Designing a minibinder for DNA polymerase III subunit chi

The binder covers a patch of the chi subunit, from Gammaproteobacteria, where nonpolar side chains from two helices lie beside loops offering polar groups, open backbone and a phenylalanine.

Target sequence: MAQINFYSLTQGDAESRLEVACRLAEKAFGLGHKIFIQVNDEQQRRQLDELLWLFKANSFIPHAIGNSGSELVEIDIKPSAVHQDVLINLSSGSCEQFQHYSRINEIVGPDKDSLDNGRRNYRFYKAQGFKPDTHKV

The starting binder has three helices and 83 residues: MKSKEELKEEAYKEKYEDLLELYRGLGSRIAKRAYNKFMKKFRQLKREGEDEMAEIIEFKASILKEVYEELKKEEKRRKRKNR

Here is the predicted structure of the unmutated complex.
């Protein structure tokens, strides 16, 4: 079964959530994993795409828009079409395709709507038999 | 206090070895593909007039180019040894 992690922001804004996603993607990429990052809309996709190129001077995260698994790091609104190693979920929905991943990282907060979505997703994974871990960031 | 150029050099040294190890496992062709992606982004930023960002991306691409070239040399040595 996949390992489920919730990364809960205690402060910051929408860009803070994107920065957490970039740090998680960098760590997983450095380990050689295939990563899919799911976002809600085109604006979030564009912001994350640009941030991944430039968020750190020593970051080297080649990536593409898409969901086909052709690159080690991919970003899309649509769910992944193939198996990958890591999901980083910035979207509001839970990952119903949890069998596609070895690790699922949910990024939640700090705003109320994101926290509400996170609680809903946490209950979904619990109902599937997972024991999610929670991290404050 | 470290200058902007010194910080870039330190980032290069730290990252080159990590990237070399990563792409050694994936193969030189994958490193070349990564380099090409960064160069494509560089050209896009230049077309958009984003010169400062383009310079950063070109620097990152240069690191990947060095990684690719070193791996290509390592792969040639292995092929000759294994013939």
């Amino acid at each position: 079964m996949a390992q489920i992690n919730f990364y809960s922001l205690t402060q910051g804004d929408a860009e803070s959530r994107l920065e957490v996603a970039c740090r998680l993607a960098e760590k997983a990429f450095g380990l050689g994993h295939k990563i899919f990052i799911q976002v809600n809309d085109e604006q979030q996709r564009r912001q994350l795409d640009e941030l991944l190129w430039l968020f750190k001077a020593n970051s080297f995260i080649p990536h593409a828009i898409g969901n086909s698994g052709s690159e080690l790091v991919e970003i899309d609104i649509k769910p992944s079409a193939v198996h990958q190693d890591v999901l980083i979920n910035l979207s509001s929905g839970s990952c119903e395709q949890f069998q596609h991943y070895s690790r699922i990282n949910e990024i939640v907060g700090p705003d109320k709507d994101s926290l509400d979505n996170g609680r809903r997703n946490y209950r979904f994974y619990k109902a599937q038999g997972f024991k999610p871990d929670t991290h404050k960031v | 206090m470290k200058s902007k150029e010194e910080l870039k050099e330190e980032a290069y040294k730290e990252k080159y070895e990590d990237l070399l190890e990563l792409y050694r496992g994936l193969g030189s062709r994958i490193a070349k593909r990564a380099y090409n992606k960064f160069m494509k982004k560089f050209r896009q930023l230049k077309r958009e007039g984003e010169d400062e960002m383009a310079e950063i991306i070109e620097f990152k691409a240069s690191i990947l180019k060095e990684v690719y070239e070193e791996l290509k040399k390592e792969e040639k040595r292995r092929k000759r040894k294994n013939r």

In this design, binder helix 1 lies against target F29 and F60, helix 2 against target W53, F60, I61, P62 and E71, and helix 3 against target W53, L54 and the K56–F60 loop. All structures and outcomes are computed rather than measured, with each variant judged by how a structure prediction model rates its interface. Each step changes the parent sequence, the best binder so far, which is kept unless a replacement is stated.

Step 1. E14D+K60L+I63N scores below the parent sequence, and the model cannot place it reliably. In the parent, binder K60 on helix 3 hydrogen-bonds to the backbone of target W53, K56 and S59, which a leucine side chain cannot do. Asparagine also replaces binder I63's nonpolar cover for target F60, while binder E14 has no stable contact to lose. Either helix 3 change could be responsible.

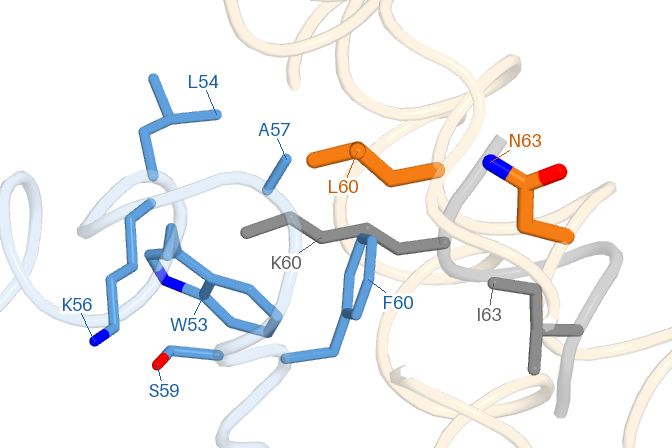
K60L+I63N near target W53, K56, S59 and F60, with old side chains gray, new ones orange and target residues blue. Only one of the repeated predictions is pictured each time, with dashes for its possible hydrogen bonds; some don't hold up in repeat predictions, and the text doesn't count them.

Step 2. With K15R+L19A, the modelled interface improves greatly. Both old helix 1 side chains rest on target F60, as do their replacements, but arginine adds hydrogen bonds to target N58 and the A57 backbone. Binder D18 now bonds to target N58, Y23 to the target F60 backbone, and L26 meets target F29, although binder K41 loses its salt bridge to target E50. The smaller alanine may let the helix settle closer, but the two changes share the credit. This becomes the parent sequence.

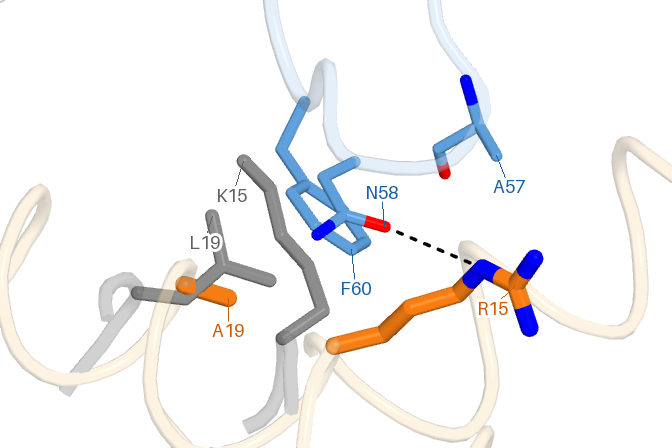
K15R+L19A near target A57, N58 and F60, with the old binder laid onto the new pose.

Step 3. R15E+F38L+M53S is far inferior by the score, with no dependable binding arrangement. Glutamate cannot donate binder R15's hydrogen bonds, leucine replaces the helix 2 ring touching target W53, F60, I61 and P62, and serine offers target L54 little nonpolar surface. Their separate costs are unknown.

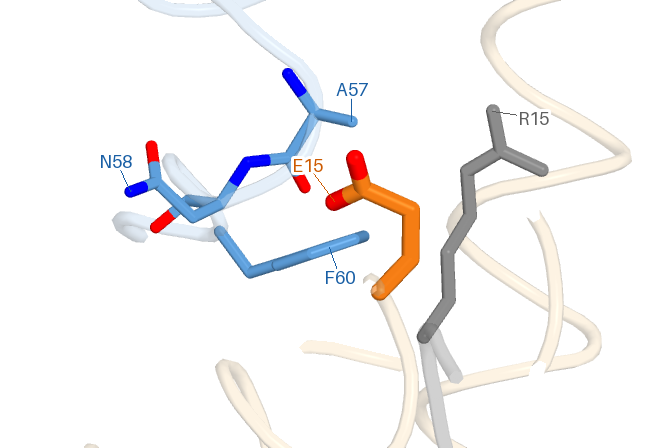
R15E beside target A57, N58 and F60.

Step 4. A19F is predicted to weaken binding sharply. Binder A19 sits against target F60, and with a ring in its place the model finds no trustworthy complex. This single change suggests that the parent has too little room there for an aromatic.

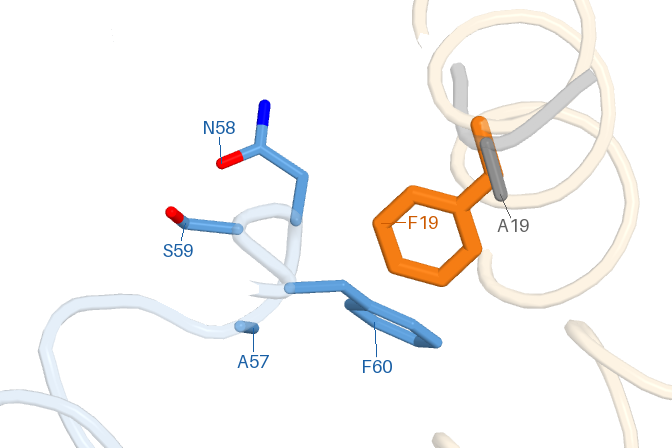
A19F beside target A57, N58, S59 and F60.

Step 5. L22A+L26F+K60Y scores far below the parent sequence. Both helix 1 leucines covering target F29 are reshaped, and one hydroxyl is probably a poor substitute for binder K60's ammonium group among the target's backbone carbonyls. The variant's placement is too uncertain to show new contacts.

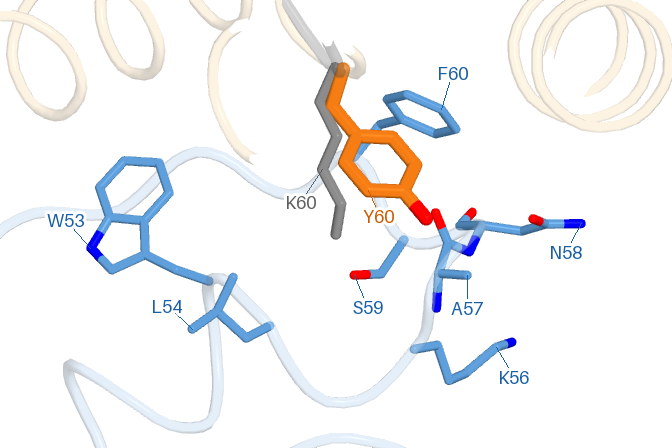
K60Y near target W53, K56, S59 and F60, with the variant laid onto the earlier design's pose.

Step 6. The modelled interface deteriorates severely with I30V+K60W+I63F, and no reliable complex emerges. Valine shortens the helix 2 side chain touching target L72. Two large rings on helix 3 may crowd target F60 while giving up the lysine's hydrogen bonds.

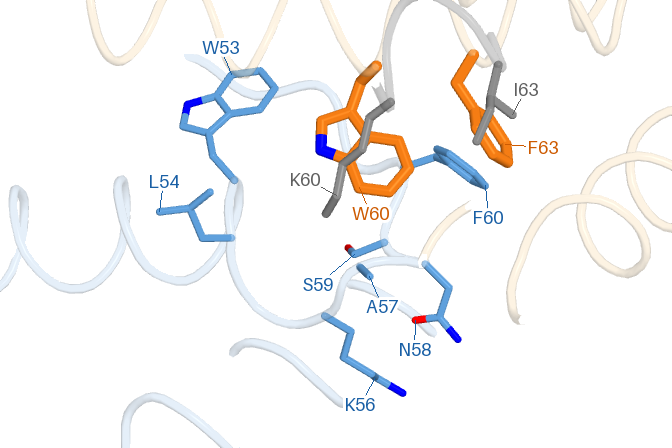
K60W+I63F near target W53, K56, S59 and F60.

Step 7. L22F+L26Q+K60R is also far inferior by the score. Arginine keeps the charge of binder position 60 but changes its shape, and the leucines over target F29 become one bulkier and one polar residue. The model cannot settle on an arrangement, so the cause remains open.

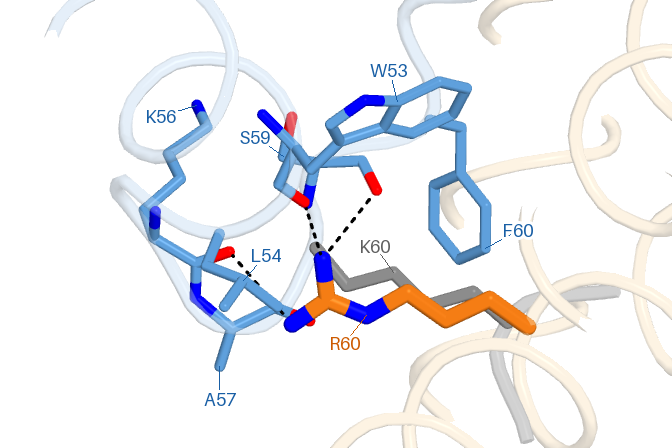
K60R near target W53, K56, S59 and F60.

Step 8. A19Y+Y23L scores below the parent sequence. Binder Y19 spreads over target N58, S59 and F60 and bonds to the S59 backbone, perhaps accommodated because its neighbour shrinks. Binder L23 touches target F60 but lacks Y23's backbone hydrogen bond and its contact with target F29. Binder R15 and K60 also lose touch with target F60, so the new contacts apparently fail to repay the old.

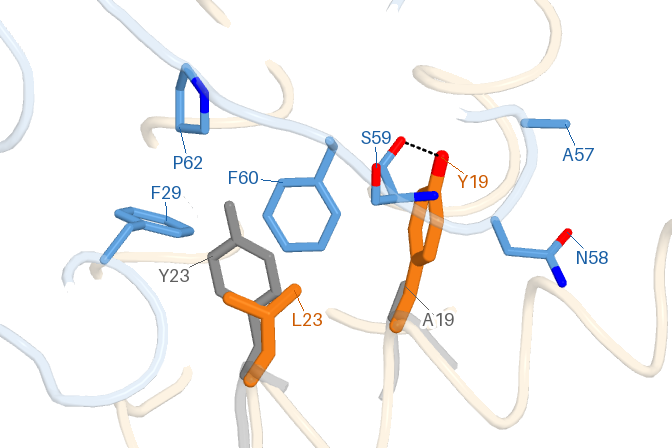
A19Y+Y23L near target F29, N58, S59 and F60.

Step 9. A34L+F38W+K41F is predicted to weaken binding greatly. All three changes enlarge or stiffen the face of helix 2 that meets target W53, F60, I61 and P62. Crowding is plausible, though there is no reliable complex to confirm it.

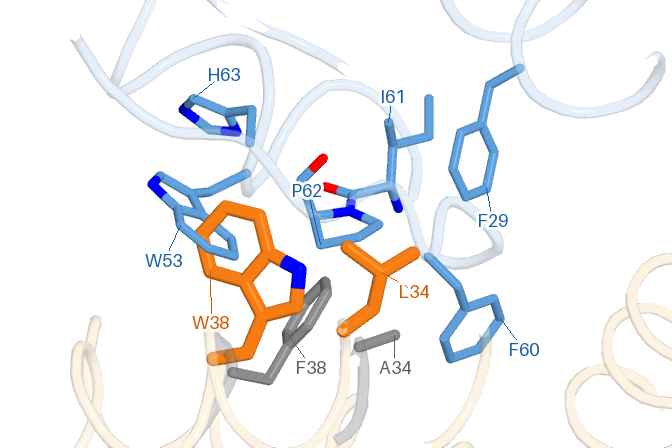
A34L+F38W near target W53, F60, I61 and P62, with the variant laid onto the earlier design's pose.

Step 10. With A19G+Y23W, the modelled interface deteriorates markedly. Glycine loses alanine's contact with target F60 and may loosen helix 1. Tryptophan touches target F29, F60 and P62, yet does not reproduce tyrosine's bond to the F60 backbone. Binder R15 also loses its hydrogen bond to target N58.

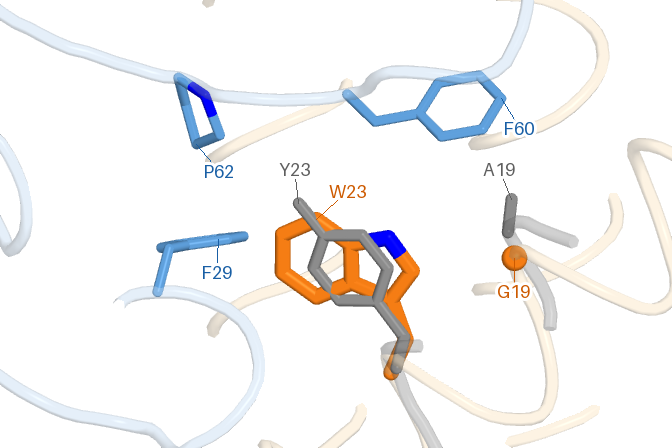
A19G+Y23W beside target F29, F60 and P62.

Step 11. R15N+A19W+Y23V scores far below the parent sequence. Binder N15 and W19 both bond to the target N58 backbone, but arginine's bonds to target A57 and N58 are gone, as is binder D18's to N58. Valine only grazes target F60. As in steps 8 and 10, the drop coincides with losing binder Y23's hydrogen bond.

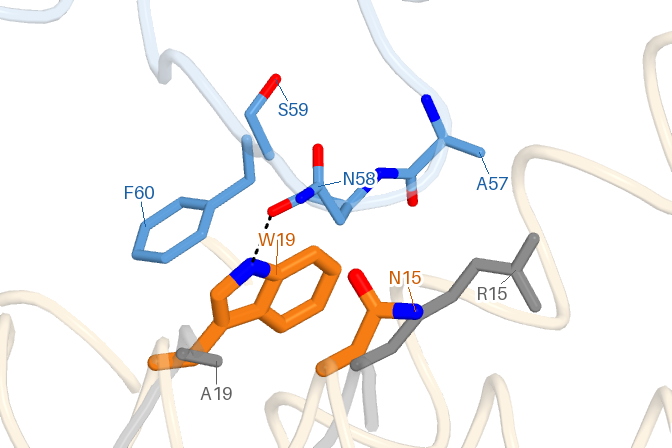
R15N+A19W beside target A57, N58, S59 and F60.

Step 12. L26F+K60R is far inferior by the score. Binder F26 extends from target F29 to G32 and L72, and R60 keeps lysine's backbone bonds while adding one to target A57. However, the bond to the target S59 side chain disappears, and binder R15, I30 and I56 lose target F60, L72 and L54, respectively. The larger side chains may displace their neighbours.

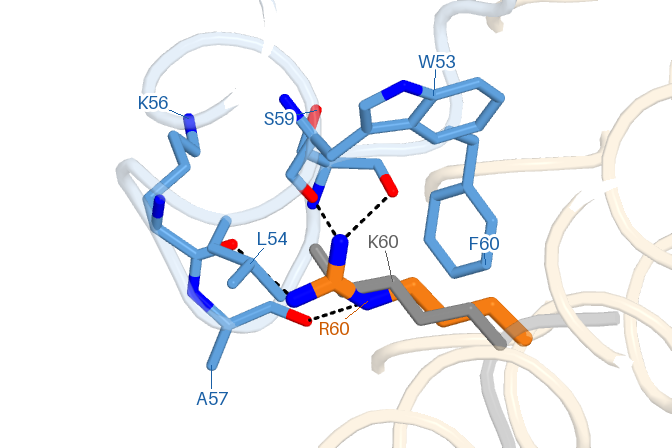
K60R near target W53, K56, A57, S59 and F60.

Step 13. E14S is superior by the score. The glutamate on helix 1 only brushes target N58, whereas the short serine hydrogen-bonds to it. Binder R15 trades its own bond to N58 for packing, so the gain may reflect a better fit around that asparagine rather than an extra bond. This becomes the parent sequence.

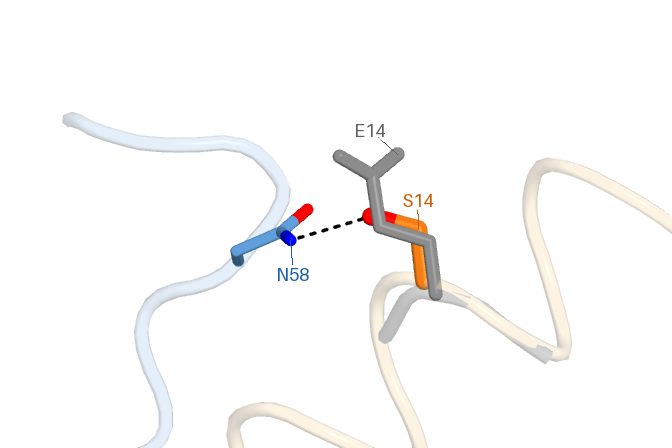
E14S beside target N58.

Step 14. F38L is predicted to weaken binding substantially. Leucine retains the contact with target W53 but no longer reaches target F60, I61 or P62, and binder I30 and K37 lose target L72 and P62. Made alone, this change suggests that the broad, flat ring matters beyond simply being nonpolar.

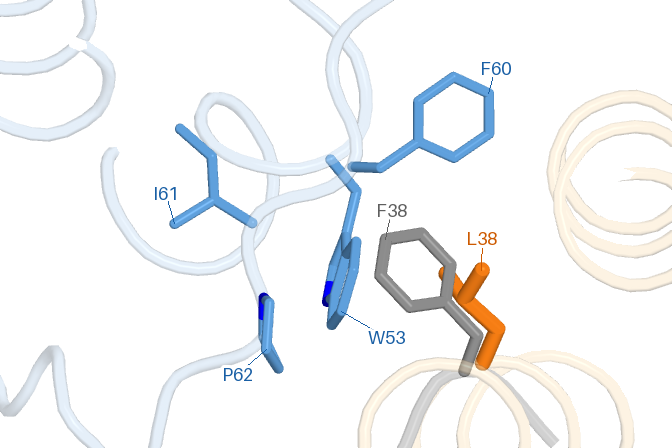
F38L beside target W53, F60, I61 and P62.

Step 15. The modelled interface deteriorates with S14H+I30Y+R33L. Histidine gives up serine's bond to target N58, while tyrosine meets target L72 just as isoleucine does. On helix 2, binder R33 forms a salt bridge with target E71 and bonds to the S70 backbone; leucine makes no lasting contact. The lost polar interactions are a likely cause.

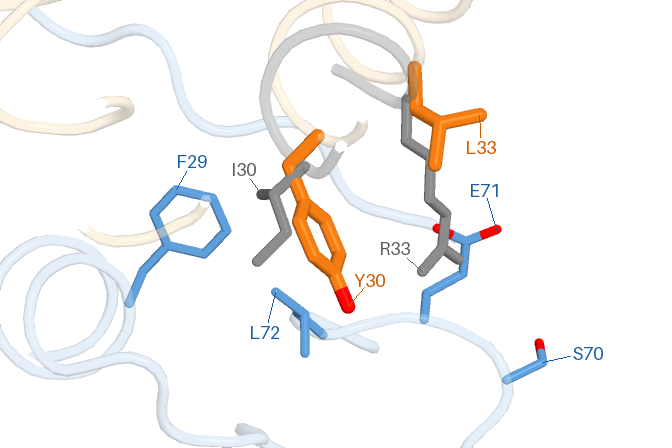
I30Y+R33L near target F29, S70, E71 and L72.

Step 16. G25K+R33Y+R80I scores above the parent sequence. Binder Y33 gives up arginine's salt bridge but lies against target P62 and L72 and hydrogen-bonds to target E71 and the L72 backbone. Binder I30 also gains target F29. Since binder K25 only skims target G30 and I80 has no stable target contact, tyrosine is the likeliest contributor, though it is not tested alone. All three changes enter the parent sequence.

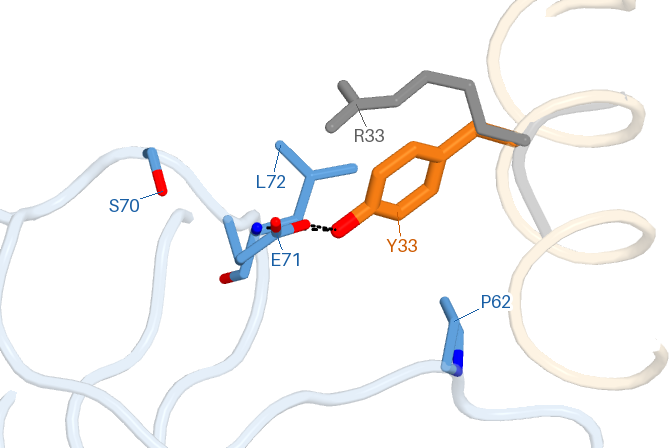
R33Y beside target P62, S70, E71 and L72.

Step 17. M53K+K65Y scores about level with the parent sequence. Binder K53 on helix 3 keeps methionine's contact with target L54 and adds a salt bridge to target E50, while position 65 has no stable target contact before or after. The contacts do not explain why the bridge brings no gain.

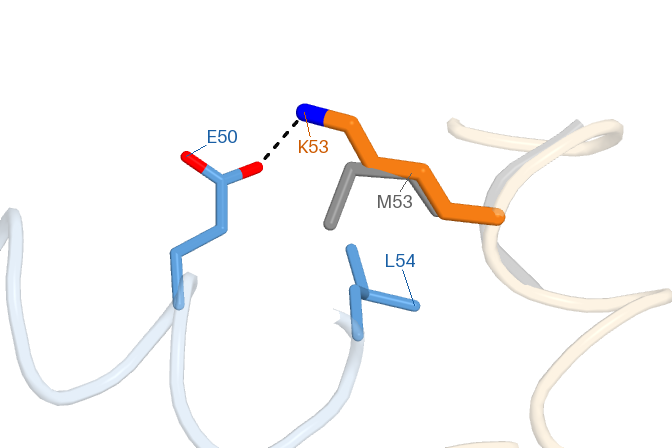
M53K beside target E50 and L54.

The best design comes from step 16 and carries E14S+K15R+L19A+G25K+R33Y+R80I. It scores far above the start, and its interface is predicted with confidence.

Final sequence: MKSKEELKEEAYKSRYEDALELYRKLGSRIAKYAYNKFMKKFRQLKREGEDEMAEIIEFKASILKEVYEELKKEEKRRKIKNR

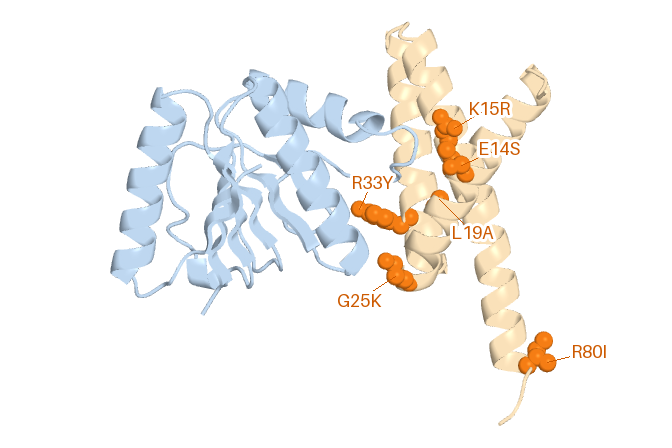
The final complex, with the target pale blue, the binder pale orange and side chains that differ from the start as orange spheres.

The predictions favor a binder that surrounds target F60 with nonpolar surface and hydrogen-bonds to the loop carrying it. Single changes support phenylalanine over leucine at binder position 38, alanine over phenylalanine at 19, and serine over glutamate at 14, facing target N58.

Combined changes give weaker evidence for the other binder positions. They favor arginine at 15 for the target A57 backbone, tyrosine at 23 for the target F60 backbone, and a compact charged donor, lysine, at 60 for the target W53–S59 carbonyls. Binder position 33 appears to suit tyrosine, which offers a ring to target P62 and L72 and a hydroxyl near E71. The favored design also keeps leucines at binder 22 and 26 over target F29, and aliphatic side chains at 30, 56, 57 and 63.

The predictions argue against extra bulk at binder positions 19, 26, 34, 38 and 60, against shrinking F38, and against exchanging the loop's hydrogen-bond partners for packing alone.